# Mutational analysis of a helical minibinder against an SCO family protein

The target was a bacterial SCO family protein, a member of a family best known for its role in cytochrome oxidase assembly. Its chosen surface posed a mixed chemical problem: greasy and aromatic side chains lay beside carboxylates, amides and a lysine, so a binder had to bury the former without stranding the latter. All structures and binding outcomes described here were computed, not measured, and each is best read as a prediction.

Target sequence: MFRTVFSNIKLVAAMLIFAACSNVQQQQALQALPYYNTPDFAPIFLTKDQSAARQITHTIGDFALTNQHNQPITQKNIEGKIHVADFIFTSCGSICPIMTKQMKLLQKEFANNPNIVMLSYSVTPWIDSVQHLNNYTKANGIYANNWHFLTGSKADIYTLARKAYFAEEDLGFSKDSSQFLHTEHVLLVDKTKRIRGIYNGTLQLEMEQLIKDIKQLELE

Starting binder sequence: MSREEQIEFFKKQIELGRIYLEFGNTLSQIRHGVSFSLMQAFKFVETEEDRAEFQRLVAEFFGKEARELEGARRLIREAIELFERILRKAQ

Predicted starting complex, target first:
Amino acid sequence: MFRTVFSNIKLVAAMLIFAACSNVQQQQALQALPYYNTPDFAPIFLTKDQSAARQITHTIGDFALTNQHNQPITQKNIEGKIHVADFIFTSCGSICPIMTKQMKLLQKEFANNPNIVMLSYSVTPWIDSVQHLNNYTKANGIYANNWHFLTGSKADIYTLARKAYFAEEDLGFSKDSSQFLHTEHVLLVDKTKRIRGIYNGTLQLEMEQLIKDIKQLELE
Amino acid sequence: MSREEQIEFFKKQIELGRIYLEFGNTLSQIRHGVSFSLMQAFKFVETEEDRAEFQRLVAEFFGKEARELEGARRLIREAIELFERILRKAQ
């Protein structure tokens, strides 16, 4: 059993990641947060001497969408900034109100912080027009200038969700008859557009840790 | 990190583990729970004994059993046990 488990490239990566954890007190400090390079969310810890550009190939790609104020939002709005991403639809009666409440914890901490962006992508952009998102944000006490609710092409949003942010069908929920993309994951992305954390957006304890991790990334 | 912050941290990790055991319905949810708990705790596992147990849990997370629901659930239970042991030492 253990010999077979330890005979492949996953074993080598696991040994490096967690051998480094056991060595943090003796050797070089690891970076405080991992990287997530693949949809299975296997964490990769790098030392401060290792280059993310060589080791972590997955980055958030370019996009062009429109926020609740009819402003264009693109990769230029996240360039050099830390961002948090989630996926919502405003007609959801269960998970989306919970996730919006939890994301408001980030608003309280980071409203108008020029280094932090919050992105809530509509997975029902054919329902969630700019005006609908504007009404939704007003009704829910969403005021931060660095929090964008995004609508636009369904194809573009779904490509981002699946390929950039690793959202998959059935993450956290059974399929429903709407065939909408559903995920409770909230993703933390650093200034180089690399994923550094994945959080259950329905759990306040995980969202509180996200706040701490954002503050940690600001020190990088 | 202060001893009080360390105690509060492990109490939160134990609570999260129990939430995933009670309410987690899919392999993806349970694997996230294991991964989150292990990744948040790695910097607070200090003794040789606790570190050895932690490293075993990490190795098993990447193994075949953790890719099945019951195996992943077992890892959460064992992580909670480790965290309870660490918490008792800190108190």

The binder was a 91-residue helical protein. Its helix 1 faced target residues Leu203, Leu205 and Glu206, while helix 2 crossed Ile198, Tyr199 and Gln209 and reached towards Pro43 and Phe45. Helix 3 lay near Ala42 and Phe18. Each mutation was made on the best design so far, here called the baseline.

## 1. Serine 35 to valine

Serine 35, on binder helix 2, made only slight contact with target residues Phe41 and Pro43. Valine replaced its hydroxyl with a purely nonpolar group. The mutation was flagged as a probable large loss of predicted affinity, and the starting design remained the baseline. No reliable bound arrangement emerged, so there were no new contacts to read. Loss of polarity may have mattered, although the weak original contacts do not explain so large an effect.

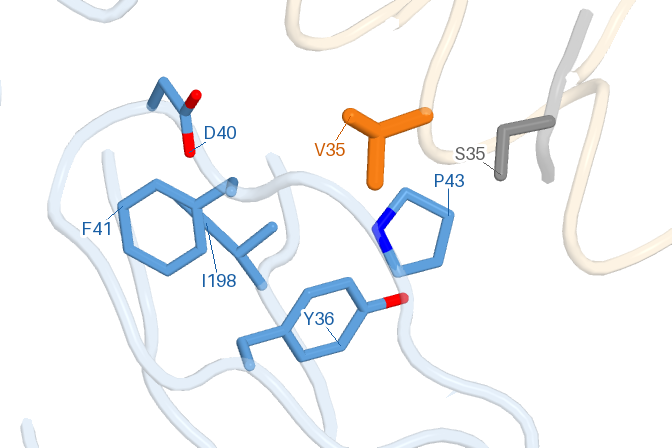
Close-up of serine 35 to valine, with the old side chain in gray, the new one in orange and target residues Tyr36, Asp40, Phe41, Pro43 and Ile198 in blue. Dashes in these pictures mark polar contacts in a single prediction; some don't hold up in repeat predictions, and the text doesn't count them.

## 2. Arginine 67 to lysine

Arginine 67 sat in a binder loop, close to the like-charged Lys10 of the target. Lysine kept the positive charge on a different head group. Looking at this mutation, the predicted binding verdict was neutral, and the baseline was retained. Lysine 67 had no lasting contact with the target, while the binder's Met39 gained packing on Pro34. The conserved charge probably accounts for the small effect.

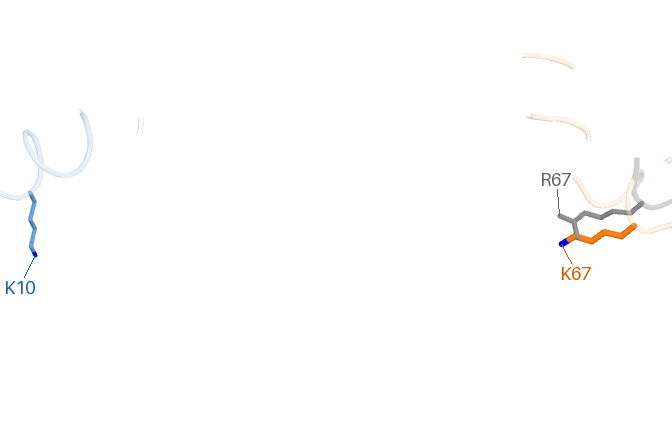
Close-up of arginine 67 to lysine, with target residue Lys10.

## 3. Tyrosine 20 to isoleucine

On binder helix 1, tyrosine 20 hydrogen-bonded to target residues Asn200 and Glu206 and packed against Leu203. Isoleucine offered a smaller, wholly nonpolar side chain. With it in place, the binder was predicted to hold the target far less firmly, so tyrosine stayed in the baseline. The model settled on no dependable pose. A likely reason is that isoleucine could not supply the hydrogen bonds that tyrosine had made to the polar target residues.

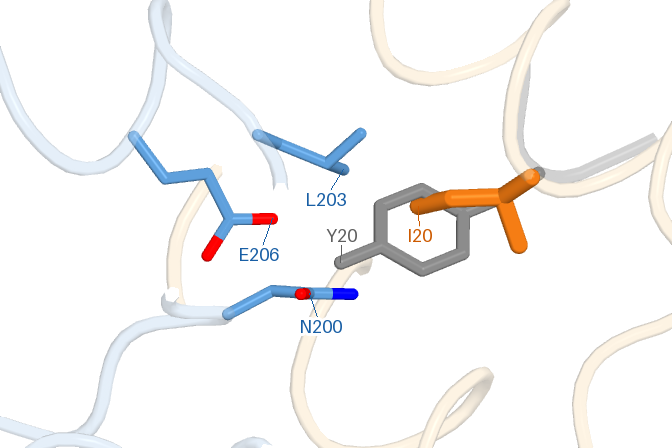
Close-up of tyrosine 20 to isoleucine, the variant laid onto the earlier design's pose, with target residues Asn200, Leu203 and Glu206.

## 4. Arginine 51 to lysine

Arginine 51, on binder helix 3, had no persistent contact with the target. Lysine preserved its charge. The target was predicted to find the mutated binder an essentially unchanged partner, and the baseline stood. Lysine 51 also lacked a lasting contact. Elsewhere, the binder's Ser35 gained a hydrogen bond to the backbone of Phe41 and Met39 packed on Pro34 and Tyr36, but Tyr20 lost its hydrogen bond to Asn200. These changes may have offset one another.

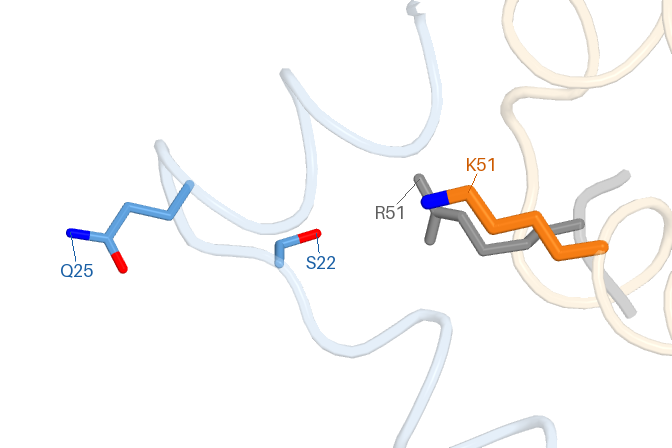
Close-up of arginine 51 to lysine, with target residues Ser22 and Gln25.

## 5. Lysine 12 to tyrosine

Lysine 12, on binder helix 1, packed on the target's Leu205 and formed a salt bridge with Glu208. Tyrosine exchanged a flexible cation for an uncharged aromatic ring. The mutation was flagged as a probable large loss of predicted affinity and was not carried forward. No trustworthy interface was modelled. The likeliest reason is the loss of positive charge opposite Glu208, which tyrosine could not replace with a salt bridge of its own.

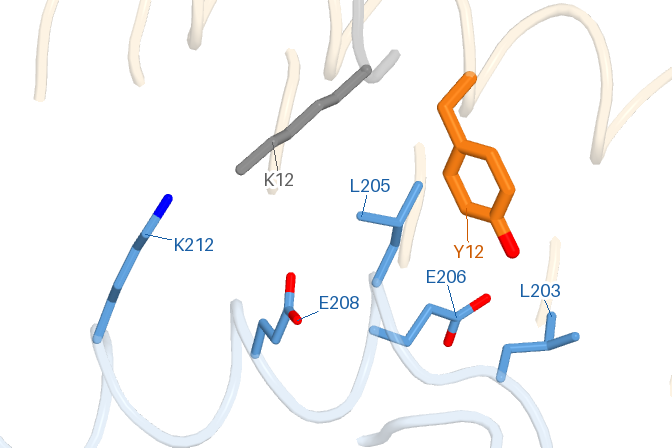
Close-up of lysine 12 to tyrosine, with target residues Leu203, Leu205, Glu206, Glu208 and Lys212.

## 6. Arginine 67 to serine

This trial returned to binder loop residue arginine 67, still near the target's Lys10. Serine removed both the charge and most of the side chain's length. The predicted binding verdict was strongly unfavorable, and arginine was kept. The prediction gave no dependable pose. Since lysine had been tolerated here, a long, positively charged side chain may be preferred, but the contacts do not explain the loss: removing a like charge near Lys10 might have been expected to help.

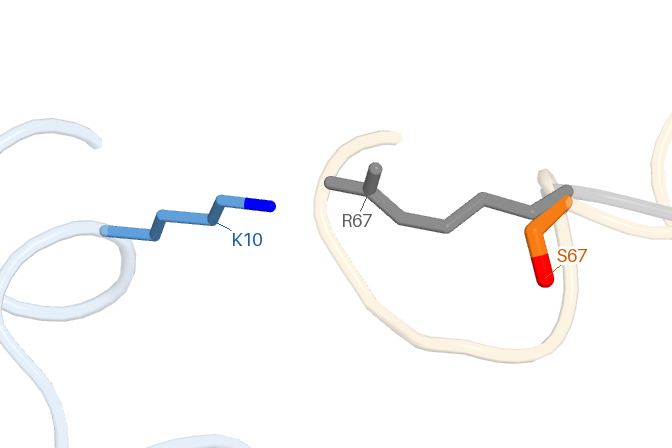
Close-up of arginine 67 to serine, the variant laid onto the earlier design's pose, with target residue Lys10.

## 7. Valine 58 to isoleucine

Valine 58, on binder helix 3, packed on the target's Phe18. Isoleucine was a slightly larger side chain of the same nonpolar kind. With this mutation, the binder was predicted to hold the target about as firmly as before, and the baseline did not change. Isoleucine 58 lost steady contact with the target, but the binder's His32 gained packing on Phe41 and Ser35 a hydrogen bond to that residue's backbone. These gains may have compensated for the loss.

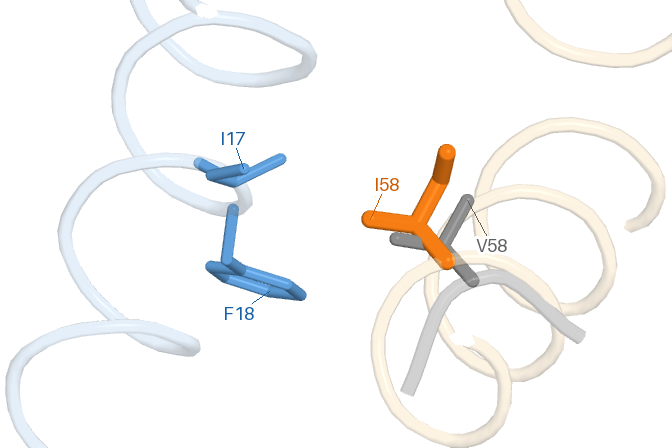
Close-up of valine 58 to isoleucine, with target residues Ile17 and Phe18.

## 8. Histidine 32 to leucine

Histidine 32, on binder helix 2, packed on target residues Ile198 and Tyr199 and hydrogen-bonded to Glu206. Leucine retained nonpolar bulk but not the polar ring. The target was predicted to find the mutant a much looser partner, so histidine remained. No convincing bound pose was obtained. Leucine could still in principle have packed, which points to the missing hydrogen bond to Glu206 as the probable cause.

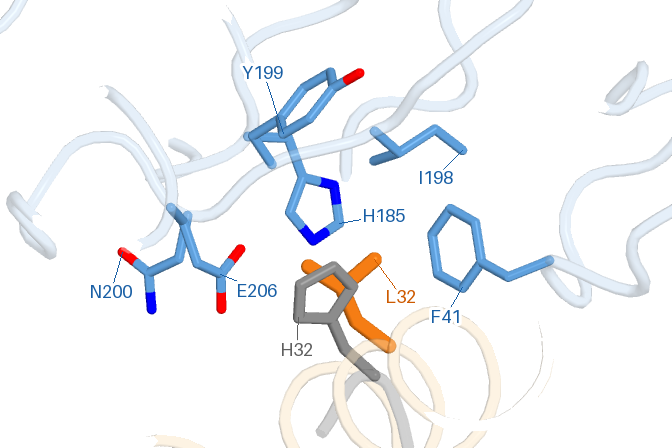
Close-up of histidine 32 to leucine, with target residues Phe41, His185, Ile198, Tyr199, Asn200 and Glu206.

## 9. Leucine 16 to valine

On binder helix 1, leucine 16 packed on the target's Leu205 and Glu206. Valine shortened this nonpolar side chain. The mutation was flagged as a probable large loss of predicted affinity, leaving the baseline as it was. The model found no reliable arrangement of the two proteins. Valine's smaller size may have left the contact with Leu205 underfilled.

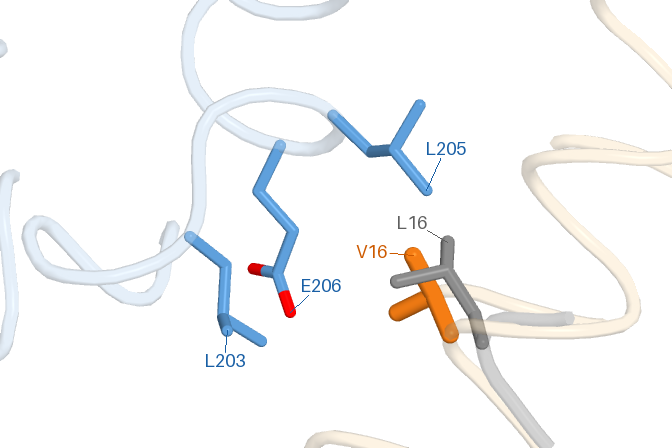
Close-up of leucine 16 to valine, with target residues Leu203, Leu205 and Glu206.

## 10. Leucine 16 to isoleucine

The same leucine 16, packed on target residues Leu205 and Glu206, was next changed to isoleucine, which has the same number of carbons in a different shape. The predicted binding verdict was favorable, and isoleucine 16 entered the baseline. It kept both contacts as the pose shifted. The binder's Tyr20 gained packing on Glu206, Ser35 a hydrogen bond to the backbone of Phe41, and Met39 exchanged Pro43 and Phe45 for Pro34. Taken with the valine trial, this suggests that full side-chain size mattered here.

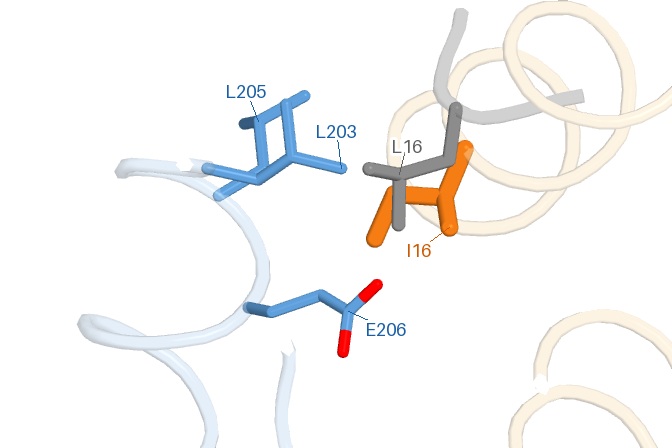
Close-up of leucine 16 to isoleucine, with target residues Leu203, Leu205 and Glu206.

## 11. Serine 35 to glutamine

In the new baseline, the binder's serine 35 packed on the target's Phe41 and hydrogen-bonded to its backbone. Glutamine was longer but still polar. With this mutation, the binder was predicted to hold the target more firmly, and glutamine 35 was carried forward. It packed on Tyr36 and hydrogen-bonded to it, while the binder's Phe61 lost packing on Phe41. The likely advantage was glutamine's reach combined with its retained polarity, in contrast to valine.

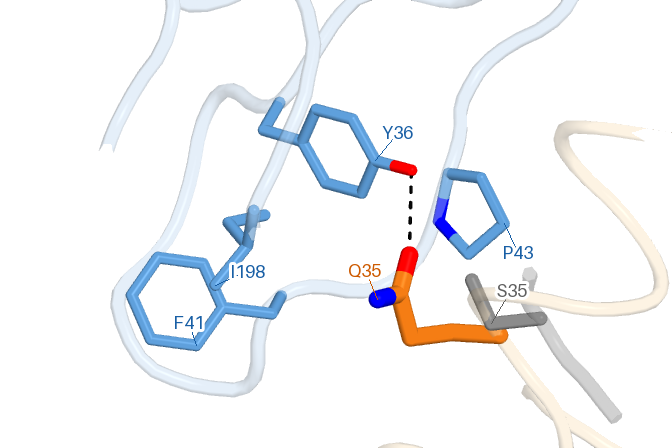
Close-up of serine 35 to glutamine, with target residues Tyr36, Phe41, Pro43 and Ile198.

## 12. Phenylalanine 61 to tyrosine

Phenylalanine 61, on binder helix 3, packed on target residues Ala42 and Pro43. Tyrosine added a hydroxyl to the ring. The target was predicted to find this variant a much looser partner, and phenylalanine was retained. The pose shifted, leaving tyrosine 61 in only marginal contact with Asp40 and Phe41. Packing of the binder's Ile16 on Glu206 and Met39 on Tyr199 also disappeared. The added polar group probably suited this nonpolar contact poorly.

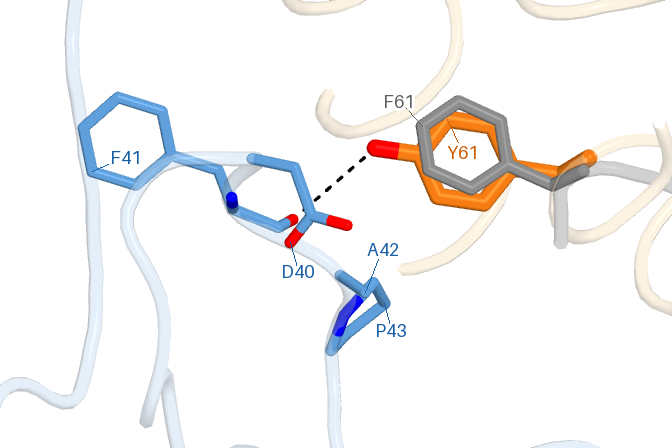
Close-up of phenylalanine 61 to tyrosine, with target residues Asp40, Phe41, Ala42 and Pro43.

## 13. Phenylalanine 42 to asparagine

Phenylalanine 42, on binder helix 2, packed on the target's Leu30, Gln31 and Phe45. Asparagine substituted a small polar amide for the aromatic ring. The mutation was flagged as a probable large loss of predicted affinity, and the baseline kept its phenylalanine. No dependable pose was modelled. Asparagine probably lacked the nonpolar surface needed beside Leu30 and Phe45.

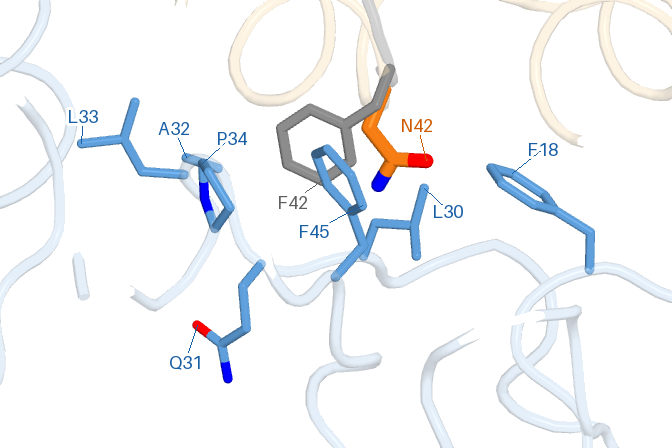
Close-up of phenylalanine 42 to asparagine, the variant laid onto the earlier design's pose, with target residues Phe18, Leu30, Gln31, Ala32, Leu33, Pro34 and Phe45.

## 14. Arginine 51 to tyrosine

Arginine 51, on binder helix 3, still had no lasting target contact. Tyrosine replaced its charge with an aromatic ring. The predicted binding verdict was unfavorable, and arginine stayed. Tyrosine 51 did pack on the target's Asn23, joined there by the binder's Glu48; Lys12 gained a salt bridge with Glu208, and Phe42 a hydrogen bond from its backbone to Gln27. However, the pose shifted, costing Met39 its packing on Tyr199, Phe54 its packing on Phe45 and Arg67 a salt bridge with Asp40. Those losses may have outweighed the gains.

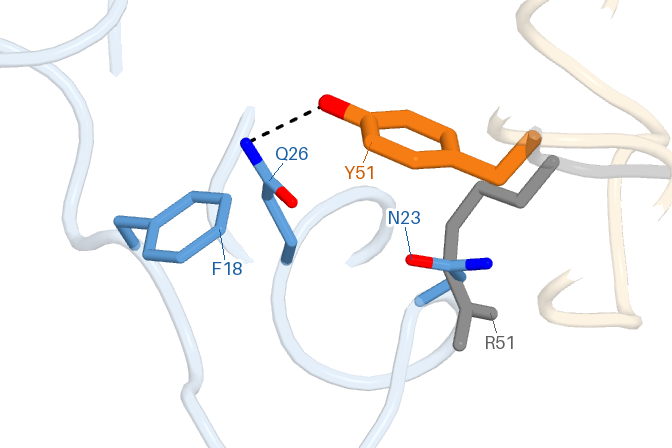
Close-up of arginine 51 to tyrosine, with target residues Phe18, Asn23 and Gln26.

## 15. Glutamine 40 to methionine

Glutamine 40, on binder helix 2, hydrogen-bonded to the target's Gln209 and Asp213 and packed on Gln209. Methionine was of similar length but nonpolar. With it, the binder was predicted to hold the target less firmly, and glutamine was kept. Methionine 40 had only a faint contact with Asp213, although the binder's Lys12 gained a salt bridge with Glu208. The lost hydrogen bonds to polar target residues offer the simplest explanation.

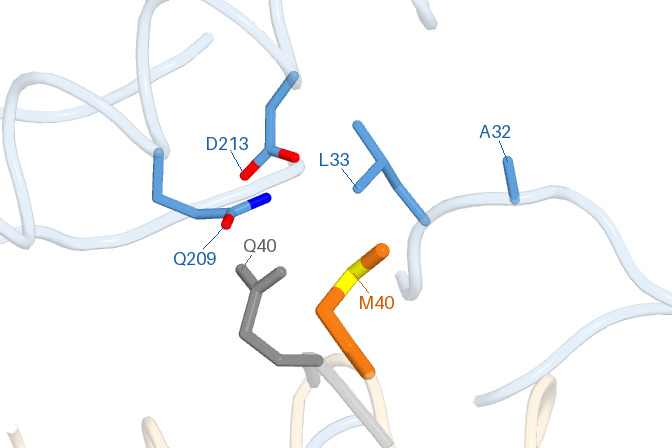
Close-up of glutamine 40 to methionine, with target residues Ala32, Leu33, Gln209 and Asp213.

## 16. Phenylalanine 42 to arginine

The binder's phenylalanine 42, packed on target residues Leu30, Gln31 and Phe45, was tested again, this time as arginine, a long and charged side chain. The target was predicted to find the mutant a much looser partner, and the baseline was unchanged. No reliable interface was recovered. As asparagine had also fared badly, the probable common factor was loss of the nonpolar aromatic ring, not simply side-chain length.

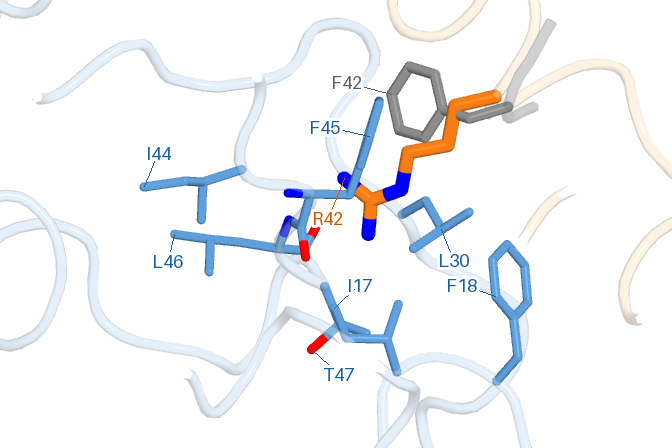
Close-up of phenylalanine 42 to arginine, the variant laid onto the earlier design's pose, with target residues Ile17, Phe18, Leu30, Ile44, Phe45, Leu46 and Thr47.

## 17. Phenylalanine 62 to lysine

Phenylalanine 62, on binder helix 3, packed on the target's Ala42. Lysine traded the aromatic ring for a flexible chain ending in a positive charge. The mutation was flagged as a probable large gain in predicted affinity, and lysine 62 joined the baseline. It still packed on Ala42, perhaps through its nonpolar portion. The binder's Arg31 gained a hydrogen bond to the backbone of Asp40, and Phe61 packed on Phe41. These modest changes do not fully account for the size of the gain.

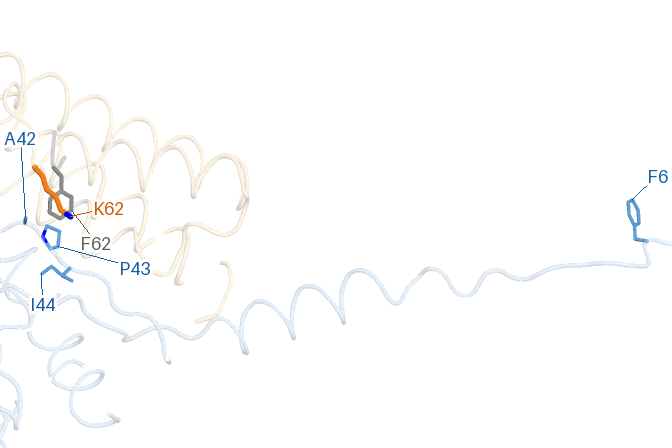
Close-up of phenylalanine 62 to lysine, with target residues Phe6, Ala42, Pro43 and Ile44.

## The best design and what the target favored

The best design combined isoleucine 16, glutamine 35 and lysine 62, and was predicted to bind far better than the starting design, with a confidently modelled interface.

Final binder sequence: MSREEQIEFFKKQIEIGRIYLEFGNTLSQIRHGVQFSLMQAFKFVETEEDRAEFQRLVAEFKGKEARELEGARRLIREAIELFERILRKAQ

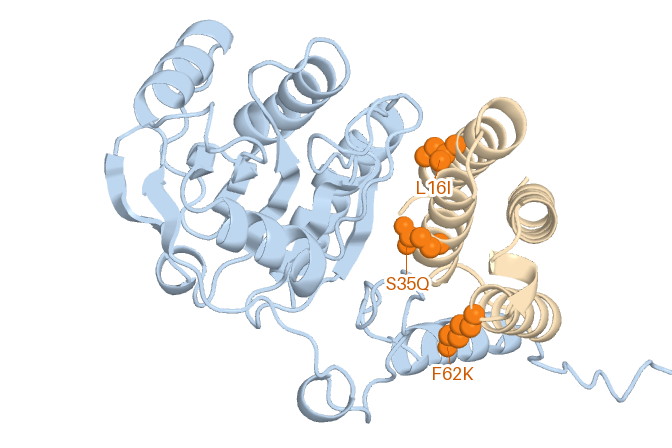
The whole final complex, with the target in pale blue, the binder in pale orange and the side chains that differ from the start as orange spheres.

The predictions favored a binder that matched each part of this mixed surface in kind. On helix 1, position 16 favored a nonpolar side chain of full leucine or isoleucine size against the target's Leu205, with isoleucine preferred and valine too small. Tyrosine 20 suited Asn200 and Glu206, where isoleucine did poorly. Lysine 12 was preferred to tyrosine, though its partner varied: it met Glu208 in some models and lay near the like-charged Lys212 in the final one.

On helix 2, polar side chains were favored at several positions: histidine 32 towards Glu206, glutamine 40 towards Gln209 and Asp213, and glutamine 35 towards Tyr36. Leucine, methionine and valine, respectively, were predicted to weaken binding there. Phenylalanine 42 called for the opposite chemistry, an aromatic nonpolar group against Leu30 and Phe45, and neither asparagine nor arginine was a substitute.

On helix 3, phenylalanine 61 was favored over tyrosine beside Phe41, Ala42 and Pro43, whereas neighboring position 62 favored lysine, for reasons only partly visible in the contacts. Position 51 tolerated lysine but not tyrosine, and position 58 accepted either valine or isoleucine. In the loop, position 67 tolerated arginine or lysine but not serine, a preference that remains poorly explained.

For this target, then, the predictions advise against placing nonpolar groups opposite its carboxylates and amides, adding polarity where Phe41 to Phe45 need greasy contact, or trimming the side chain that packs on Leu205.